The starting design was a 65-residue helical minibinder with no reliably predicted way of sitting on its target, a retrotransposon gag domain-containing protein from Ananas comosus. All structures and binding effects described here, however plausible, were computed rather than measured.

Target: MEAWLSAMEALFEDIYTLEKDKVRLAAHCLEGPARSWWTRVKSGRSLDPATMTWEAFREILLMEYFSESDKRKIKEDIRKLRQGSRTVREYEREFSHMVNCVPGLVHGDRDRAEVFEHGLRPEIFKTVHAPRLKTYEEVLDRVLWIERGNAIAREERERDKDREKSKKQPAGGSAGQSSSKRPIRA

Starting design: MTAEEMIREIRELYREGMRAYAGDGQARLYLQFARNLAEYALGMEDKEERLSRILRFFRRMKAAR

In silico complex, binder last:
């Protein structure tokens, strides 16, 4: 719905749509169940699109039509959201977008942190879950730090292969050498 | 141009644009909205002016490809 509204707003700028016309014209771009729903709301409340502000129309769509359908979908999808091949920042952006779209989707900062943790890649989840961090910010900071450390370890392992050195030192160091080397900056 | 001529060209440009922007969801949204507004404008008193602005939008979209 936000993407639909943003696209409609951009088009109105491109074709110089008068403010007084926006609601009526946008309502004609509604399709299927949304068009039927809007027709019922307009008639049942005696709304007049010709005098209605764009902001009032926008609020009705966001809070009343798409909010319930989108909320149910987002509630289902957030439990299935996985980091997969994404970076932590890409995953966090998508996660936070869902949380911001649905007030009450998570029940406080600890619940937000827990849901976020469970979607992380397994190697990151194992490390961040054990400390039982208290806040979402603490979890995010920790996860970003872990991701950077893993990237540095992979780079050291690739360097060691290129020099044909033995890669066997610390068993827990991802087979890379971890001892006295400094992290490589970006 | 008559309103009939304008809506006929808009419909053609719409079909062409939907093929050209396959896989571009935002561009397809713009085309769909503009076509819907053009169809609605046919029932308005100032339809020629509205259609002219919408036709210009479609022509610019095509030229930008």
């Amino acid at each position: 719905m936000e993407a639909w509204l943003s696209a409609m707003e951009a088009l109105f700028e491109d074709i110089y749509t008068l403010e007084k016309d926006k609601v009526r014209l946008a309502a004609h771009c509604l399709e299927g169940p949304a068009r039927s729903w809007w027709t019922r709301v307009k008639s049942g409340r005696s709304l007049d699109p010709a005098t209605m502000t764009w902001e009032a129309f926008r609020e009705i769509l966001l809070m009343e039509y798409f909010s319930e359908s989108d909320k149910r979908k987002i509630k289902e999808d957030i439990r299935k959201l996985r980091q997969g091949s994404r970076t932590v920042r890409e995953y966090e952006r998508e996660f936070s977008h869902m949380v911001n779209c649905v007030p009450g989707l998570v029940h406080g900062d600890r619940d937000r942190a827990e849901v976020f943790e469970h979607g992380l890649r397994p190697e990151i989840f194992k490390t961040v879950h054990a400390p039982r961090l208290k806040t979402y910010e603490e979890v995010l900071d920790r996860v970003l730090w872990i991701e950077r450390g893993n990237a540095i370890a992979r780079e050291e392992r690739e360097r060691d292969k290129d020099r044909e050195k033995s890669k066997k030192q610390p068993a827990g160091g991802s087979a890379g050498q971890s001892s006295s080397k400094r992290p490589i900056r970006a | 141009m008559t309103a009939e001529e304008m809506i006929r060209e808009i419909r053609e440009l719409y079909r062409e644009g939907m093929r050209a922007y396959a896989g571009d969801g935002q561009a397809r949204l713009y085309l769909q909205f503009a076509r819907n507004l053009a169809e609605y404008a046919l029932g308005m008193e100032d339809k020629e002016e509205r259609l002219s602005r919408i036709l210009r939008f479609f022509r610019r979209m095509k030229a930008a490809r």

Each candidate was made from the best design so far, called the reference, and compared with it. Edits always refer to binder residues.

The first candidate combined L29M and Y40T in helix 2 with R53L in helix 3. Without a settled pose, the old residues had no assignable contacts. Compared with the reference, these edits produced looser predicted binding. The candidate also lacked a dependable pose, so contacts could not explain the loss.

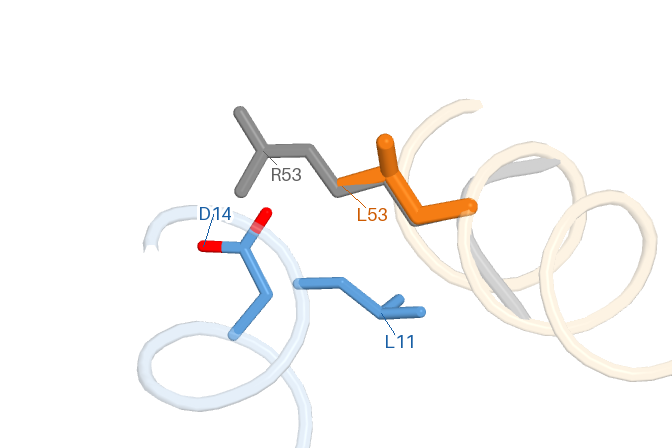
R53L is shown near target L11 and D14, with the old side chain gray, the new one orange and target residues blue. Here and below, any dashes link polar atoms that lie close in one sampled model; the text follows the consensus of the predictions, so the two can differ.

The second candidate tried branched hydrocarbon side chains in helix 2, L29I and Y40L, with the charge-preserving R50K in helix 3. This variant was predicted to bind worse. Its placement remained uncertain, and the edits were dropped.

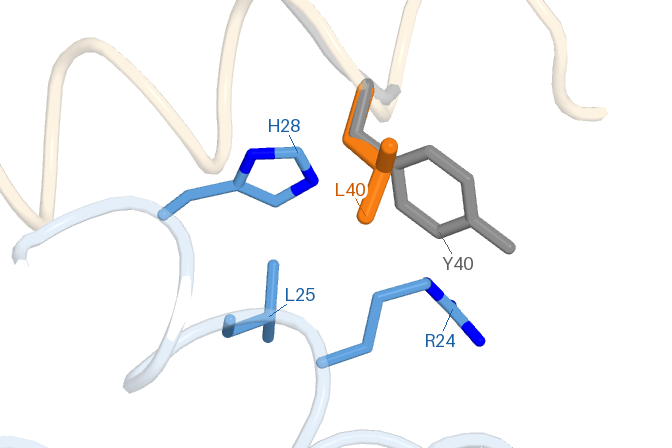
Y40L is shown near target R24, L25 and H28.

Next, N36Y and L37V added a ring and shortened a side chain in helix 2, while R53F replaced a charge with a ring in helix 3. Modelled binding trailed that of the reference, again with no trustworthy pose to interpret.

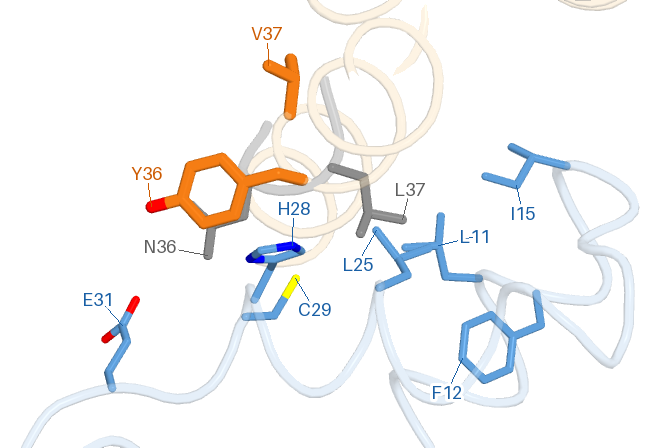
N36Y and L37V are shown with target residues including L11, L25, H28 and C29.

Y40A removed a ring from helix 2, M44Q made a loop residue more polar, and R60V removed a charge from helix 3. Together they produced looser computed binding than the starting design, for reasons the unresolved interface did not reveal.

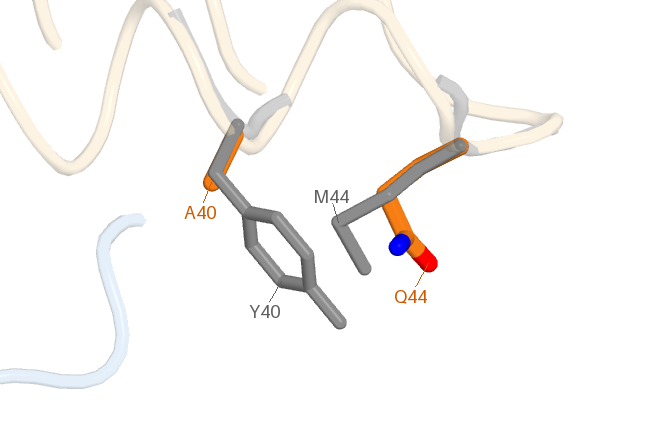
Y40A and M44Q are shown, with no target residue close enough to be drawn.

The fifth candidate lengthened an amide with N36Q, removed a hydroxyl with Y40F and neutralized a charge with R50M. It was expected to bind about as well as the reference. No clear pose emerged, and the starting design was kept.

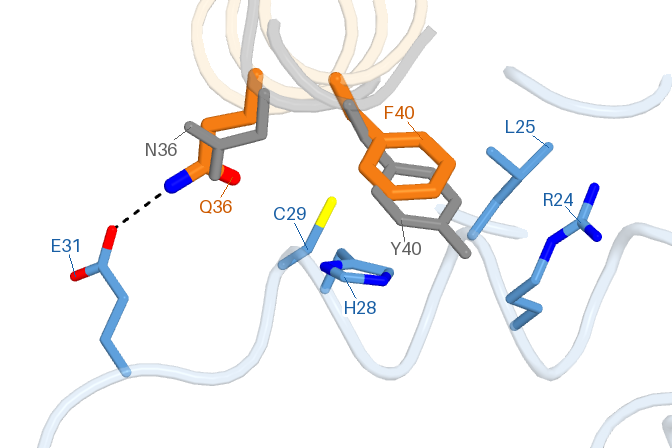
Y40F and N36Q are shown with target R24, L25, H28, C29 and E31.

F33Y and N36F in helix 2, with R53W in helix 3, added aromatic bulk at positions whose partners were still unknown. Predicted binding fell behind that of the reference. Large rings can bury much surface, but these did not establish a defined interface.

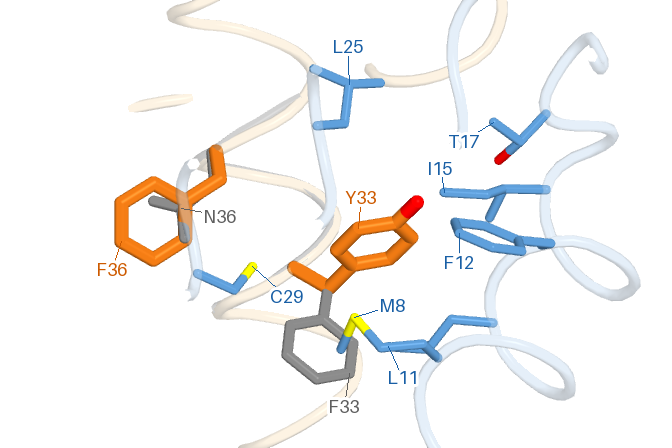
F33Y and N36F are shown with target residues including M8, L11, F12 and L25.

The seventh candidate changed three hydrophobic residues of helix 2, none with known contacts: L29R and Y30K introduced positive charges, and F33L replaced a ring with a smaller side chain. These edits produced tighter predicted binding, and the candidate became the reference. A defined pose now appeared. Binder K30 formed a salt bridge with target D14, binder L33 rested against target A7, M8 and C29, and binder R29 grazed target W4 and A7. A charge pair beside a hydrophobic patch may have fixed the helix in one orientation, although no single edit could be credited.

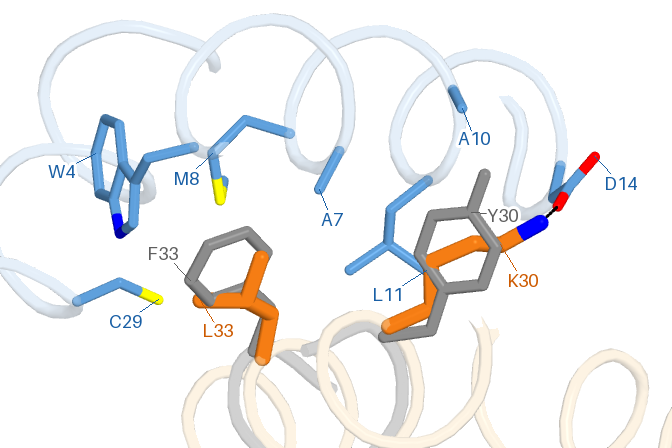
F33L and Y30K are shown with target residues including A7, M8, D14 and C29.

From this reference came K30W, A34D and R56V. Binder K30 had paired with target D14, A34 had lain against target L11, and R56, in helix 3, had only brushed target Y16. The variant was predicted to bind far worse, and its pose became uncertain. Removing the salt bridge while pushing a carboxylate against a leucine offered a likely explanation, since burying an unpaired charge is costly.

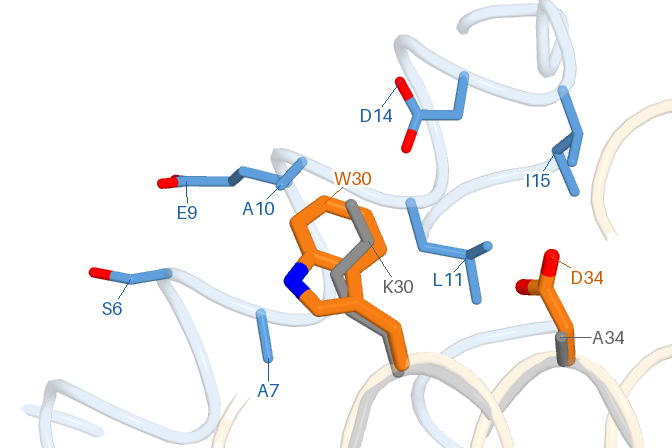
K30W and A34D are shown with target residues including A7, A10, L11 and D14.

The ninth candidate carried L33F, Y40F and E48I. Binder L33 had touched target A7, M8 and C29, Y40 had leaned on target H28, and E48, in helix 3, had no consistent partner. Computed binding surpassed that of the reference, and all three edits were carried forward. The restored F33 kept the leucine's contacts and also reached target W4, while F40 met target R24, L25 and H28. I48 still made no steady contact. Elsewhere, binder Q26 gained contact with target A7, and binder L37 lost contact with target L11. The larger ring at 33 plausibly filled the hydrophobic patch better, though its effect was not isolated.

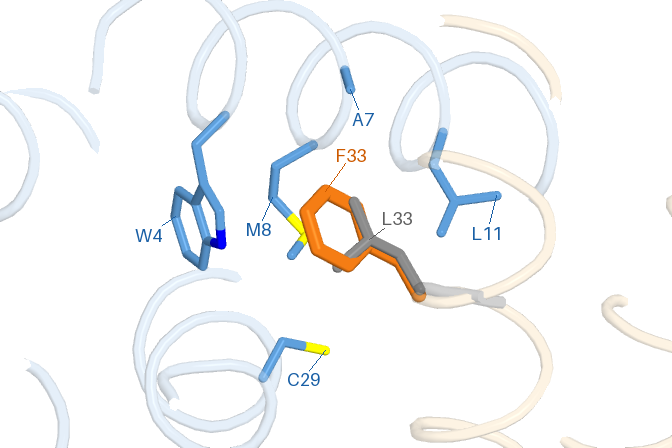
L33F is shown with target W4, A7, M8, L11 and C29.

Q26T, R29E and F33W followed, all in helix 2. Binder Q26 had hydrogen-bonded to target S6 and touched A7, R29 had lain along target A3 and A7, and F33 had covered the hydrophobic patch. Compared with the reference, the edits produced much looser predicted binding, with no reliable pose. Tryptophan may have been too large for the patch, and glutamate may have been poorly suited to a target helix that already carried several acidic residues.

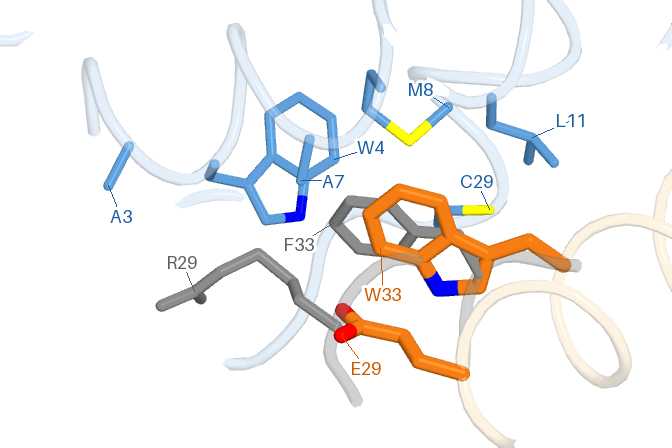
F33W and R29E are shown with target residues including A3, W4, A7 and M8.

The next candidate paired Q26H with F40Y, changing the glutamine beside target S6 and A7 and the ring against target R24, L25 and H28. This variant was predicted to bind better and became the reference. H26 kept the contact with target A7 without the hydrogen bond to S6, and Y40 kept the phenylalanine's partners. Binder M44 lost contact with target L25, while binder R50 no longer sat close to the like-charged target K20. Relief of that repulsion might have helped, but contacts at the edited positions did not explain the gain.

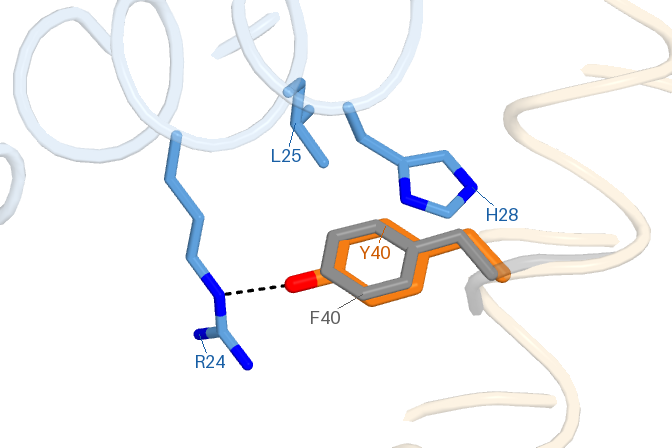
F40Y is shown with target R24, L25 and H28.

H26T and R60L then replaced the histidine resting on target A7 and the arginine that hydrogen-bonded to the backbone of target D14. Modelled binding trailed that of the reference by a wide margin. T26 only skimmed target A7, L60 had no lasting contact, and binder R29 shifted from target A3 to W4. Threonine was probably too short to pack well, and a leucine side chain cannot donate a hydrogen bond. Either edit or both could have been responsible.

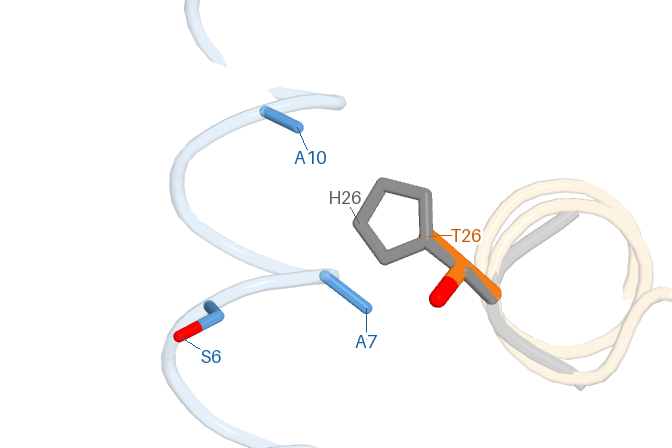
H26T is shown with target S6, A7 and A10.

Another candidate combined F33K, L37Y and Y40R along one face of helix 2. Binder F33 had contacted target W4, A7, M8 and C29, L37 had nestled against target L25 and C29, and Y40 had met target R24, L25 and H28. The edits produced far looser computed binding than the reference, and no definite pose remained. Likely costs included a charge on the hydrophobic patch, crowding at 37 and repulsion between the new arginine and target R24.

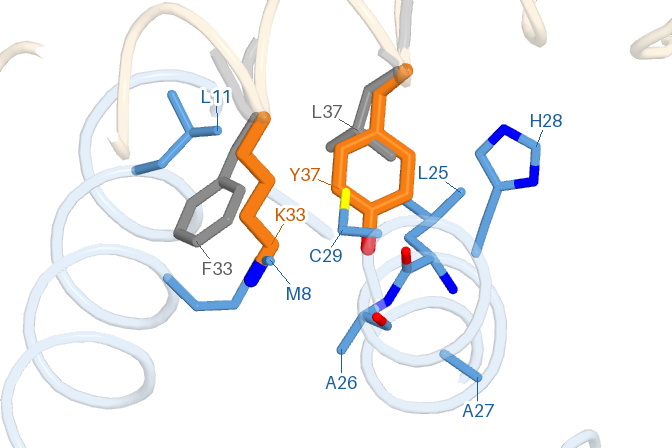
F33K and L37Y are shown with target residues including M8, L11, L25 and C29.

H26M, K30R and F33V came next. Binder H26 had touched target A7, K30 had stretched across target A7 and A10 to pair with D14, and F33 had occupied its patch. The variant was expected to bind much worse than the reference, and it could not be placed with confidence. Valine probably left the patch underfilled. Arginine preserved the charge at 30, but its broader tip may have fitted differently.

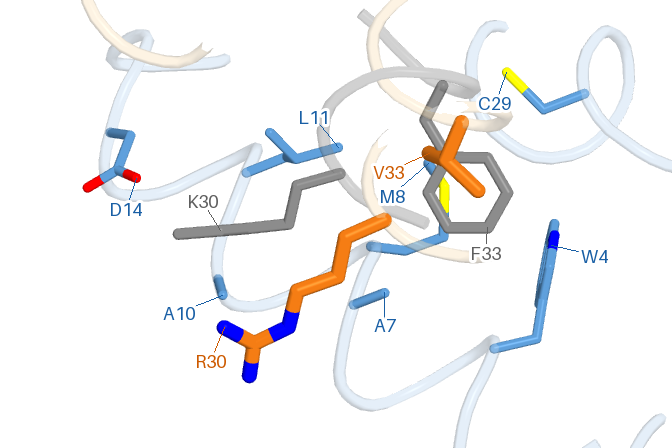
K30R and F33V are shown with target residues including W4, A7, M8 and D14.

K30E, R50M and R60E replaced three positive residues. Binder K30 and R50 had formed salt bridges with target D14 and D21, respectively, and R60 had bonded to the backbone of target D14. Predicted binding fell far short of that of the reference, and the pose was no longer defined. Losing these polar links while bringing two negative charges toward an aspartate was the probable cause.

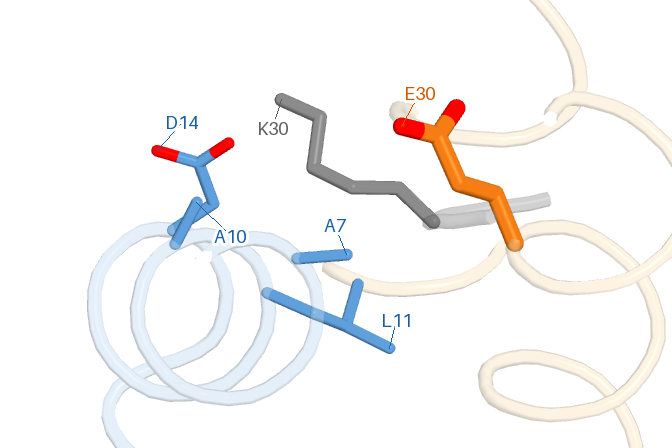
K30E is shown with target A7, A10, L11 and D14.

The best design overall was the eleventh candidate, which had a confidently modelled interface and was predicted to bind far better than the start. Its net edits were Q26H, L29R, Y30K and E48I, since positions 33 and 40 had returned to their original residues.

Final design: MTAEEMIREIRELYREGMRAYAGDGHARRKLQFARNLAEYALGMEDKIERLSRILRFFRRMKAAR

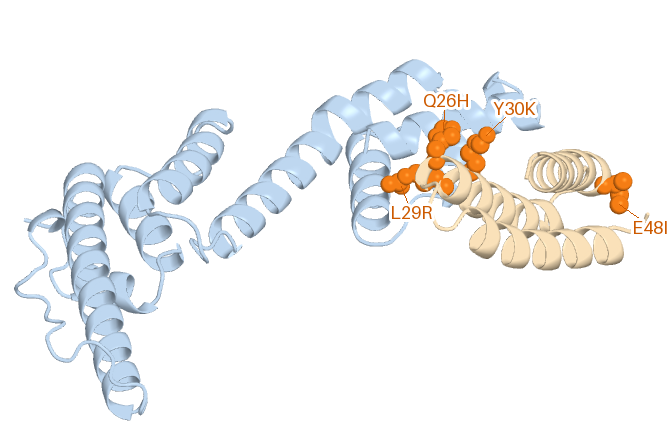
The final complex is shown with the target pale blue, the binder pale orange and the side chains that differ from the start as orange spheres.

The predictions favored a binder that covered the target's hydrophobic helical surface and met its aspartates with positive charges. In helix 2, that meant phenylalanine at 33 against target W4, A7, M8 and C29, a small alanine at 34 against L11, leucine at 37 against L25 and C29, and an aromatic ring at 40 against R24, L25 and H28. Binder H26 and R29 covered the edge around target A7, and binder K30 paired with target D14. In helix 3, R53, I54 and F57 gathered around target I15, R50 paired with target D21, and R53 and R60 hydrogen-bonded to the target backbone. Because edits always came in groups, individual preferences remained inferences, but the predictions disfavored candidates with acidic residues at 29, 30, 34 or 60, threonine at 26, or a charged, undersized or oversized side chain at 33.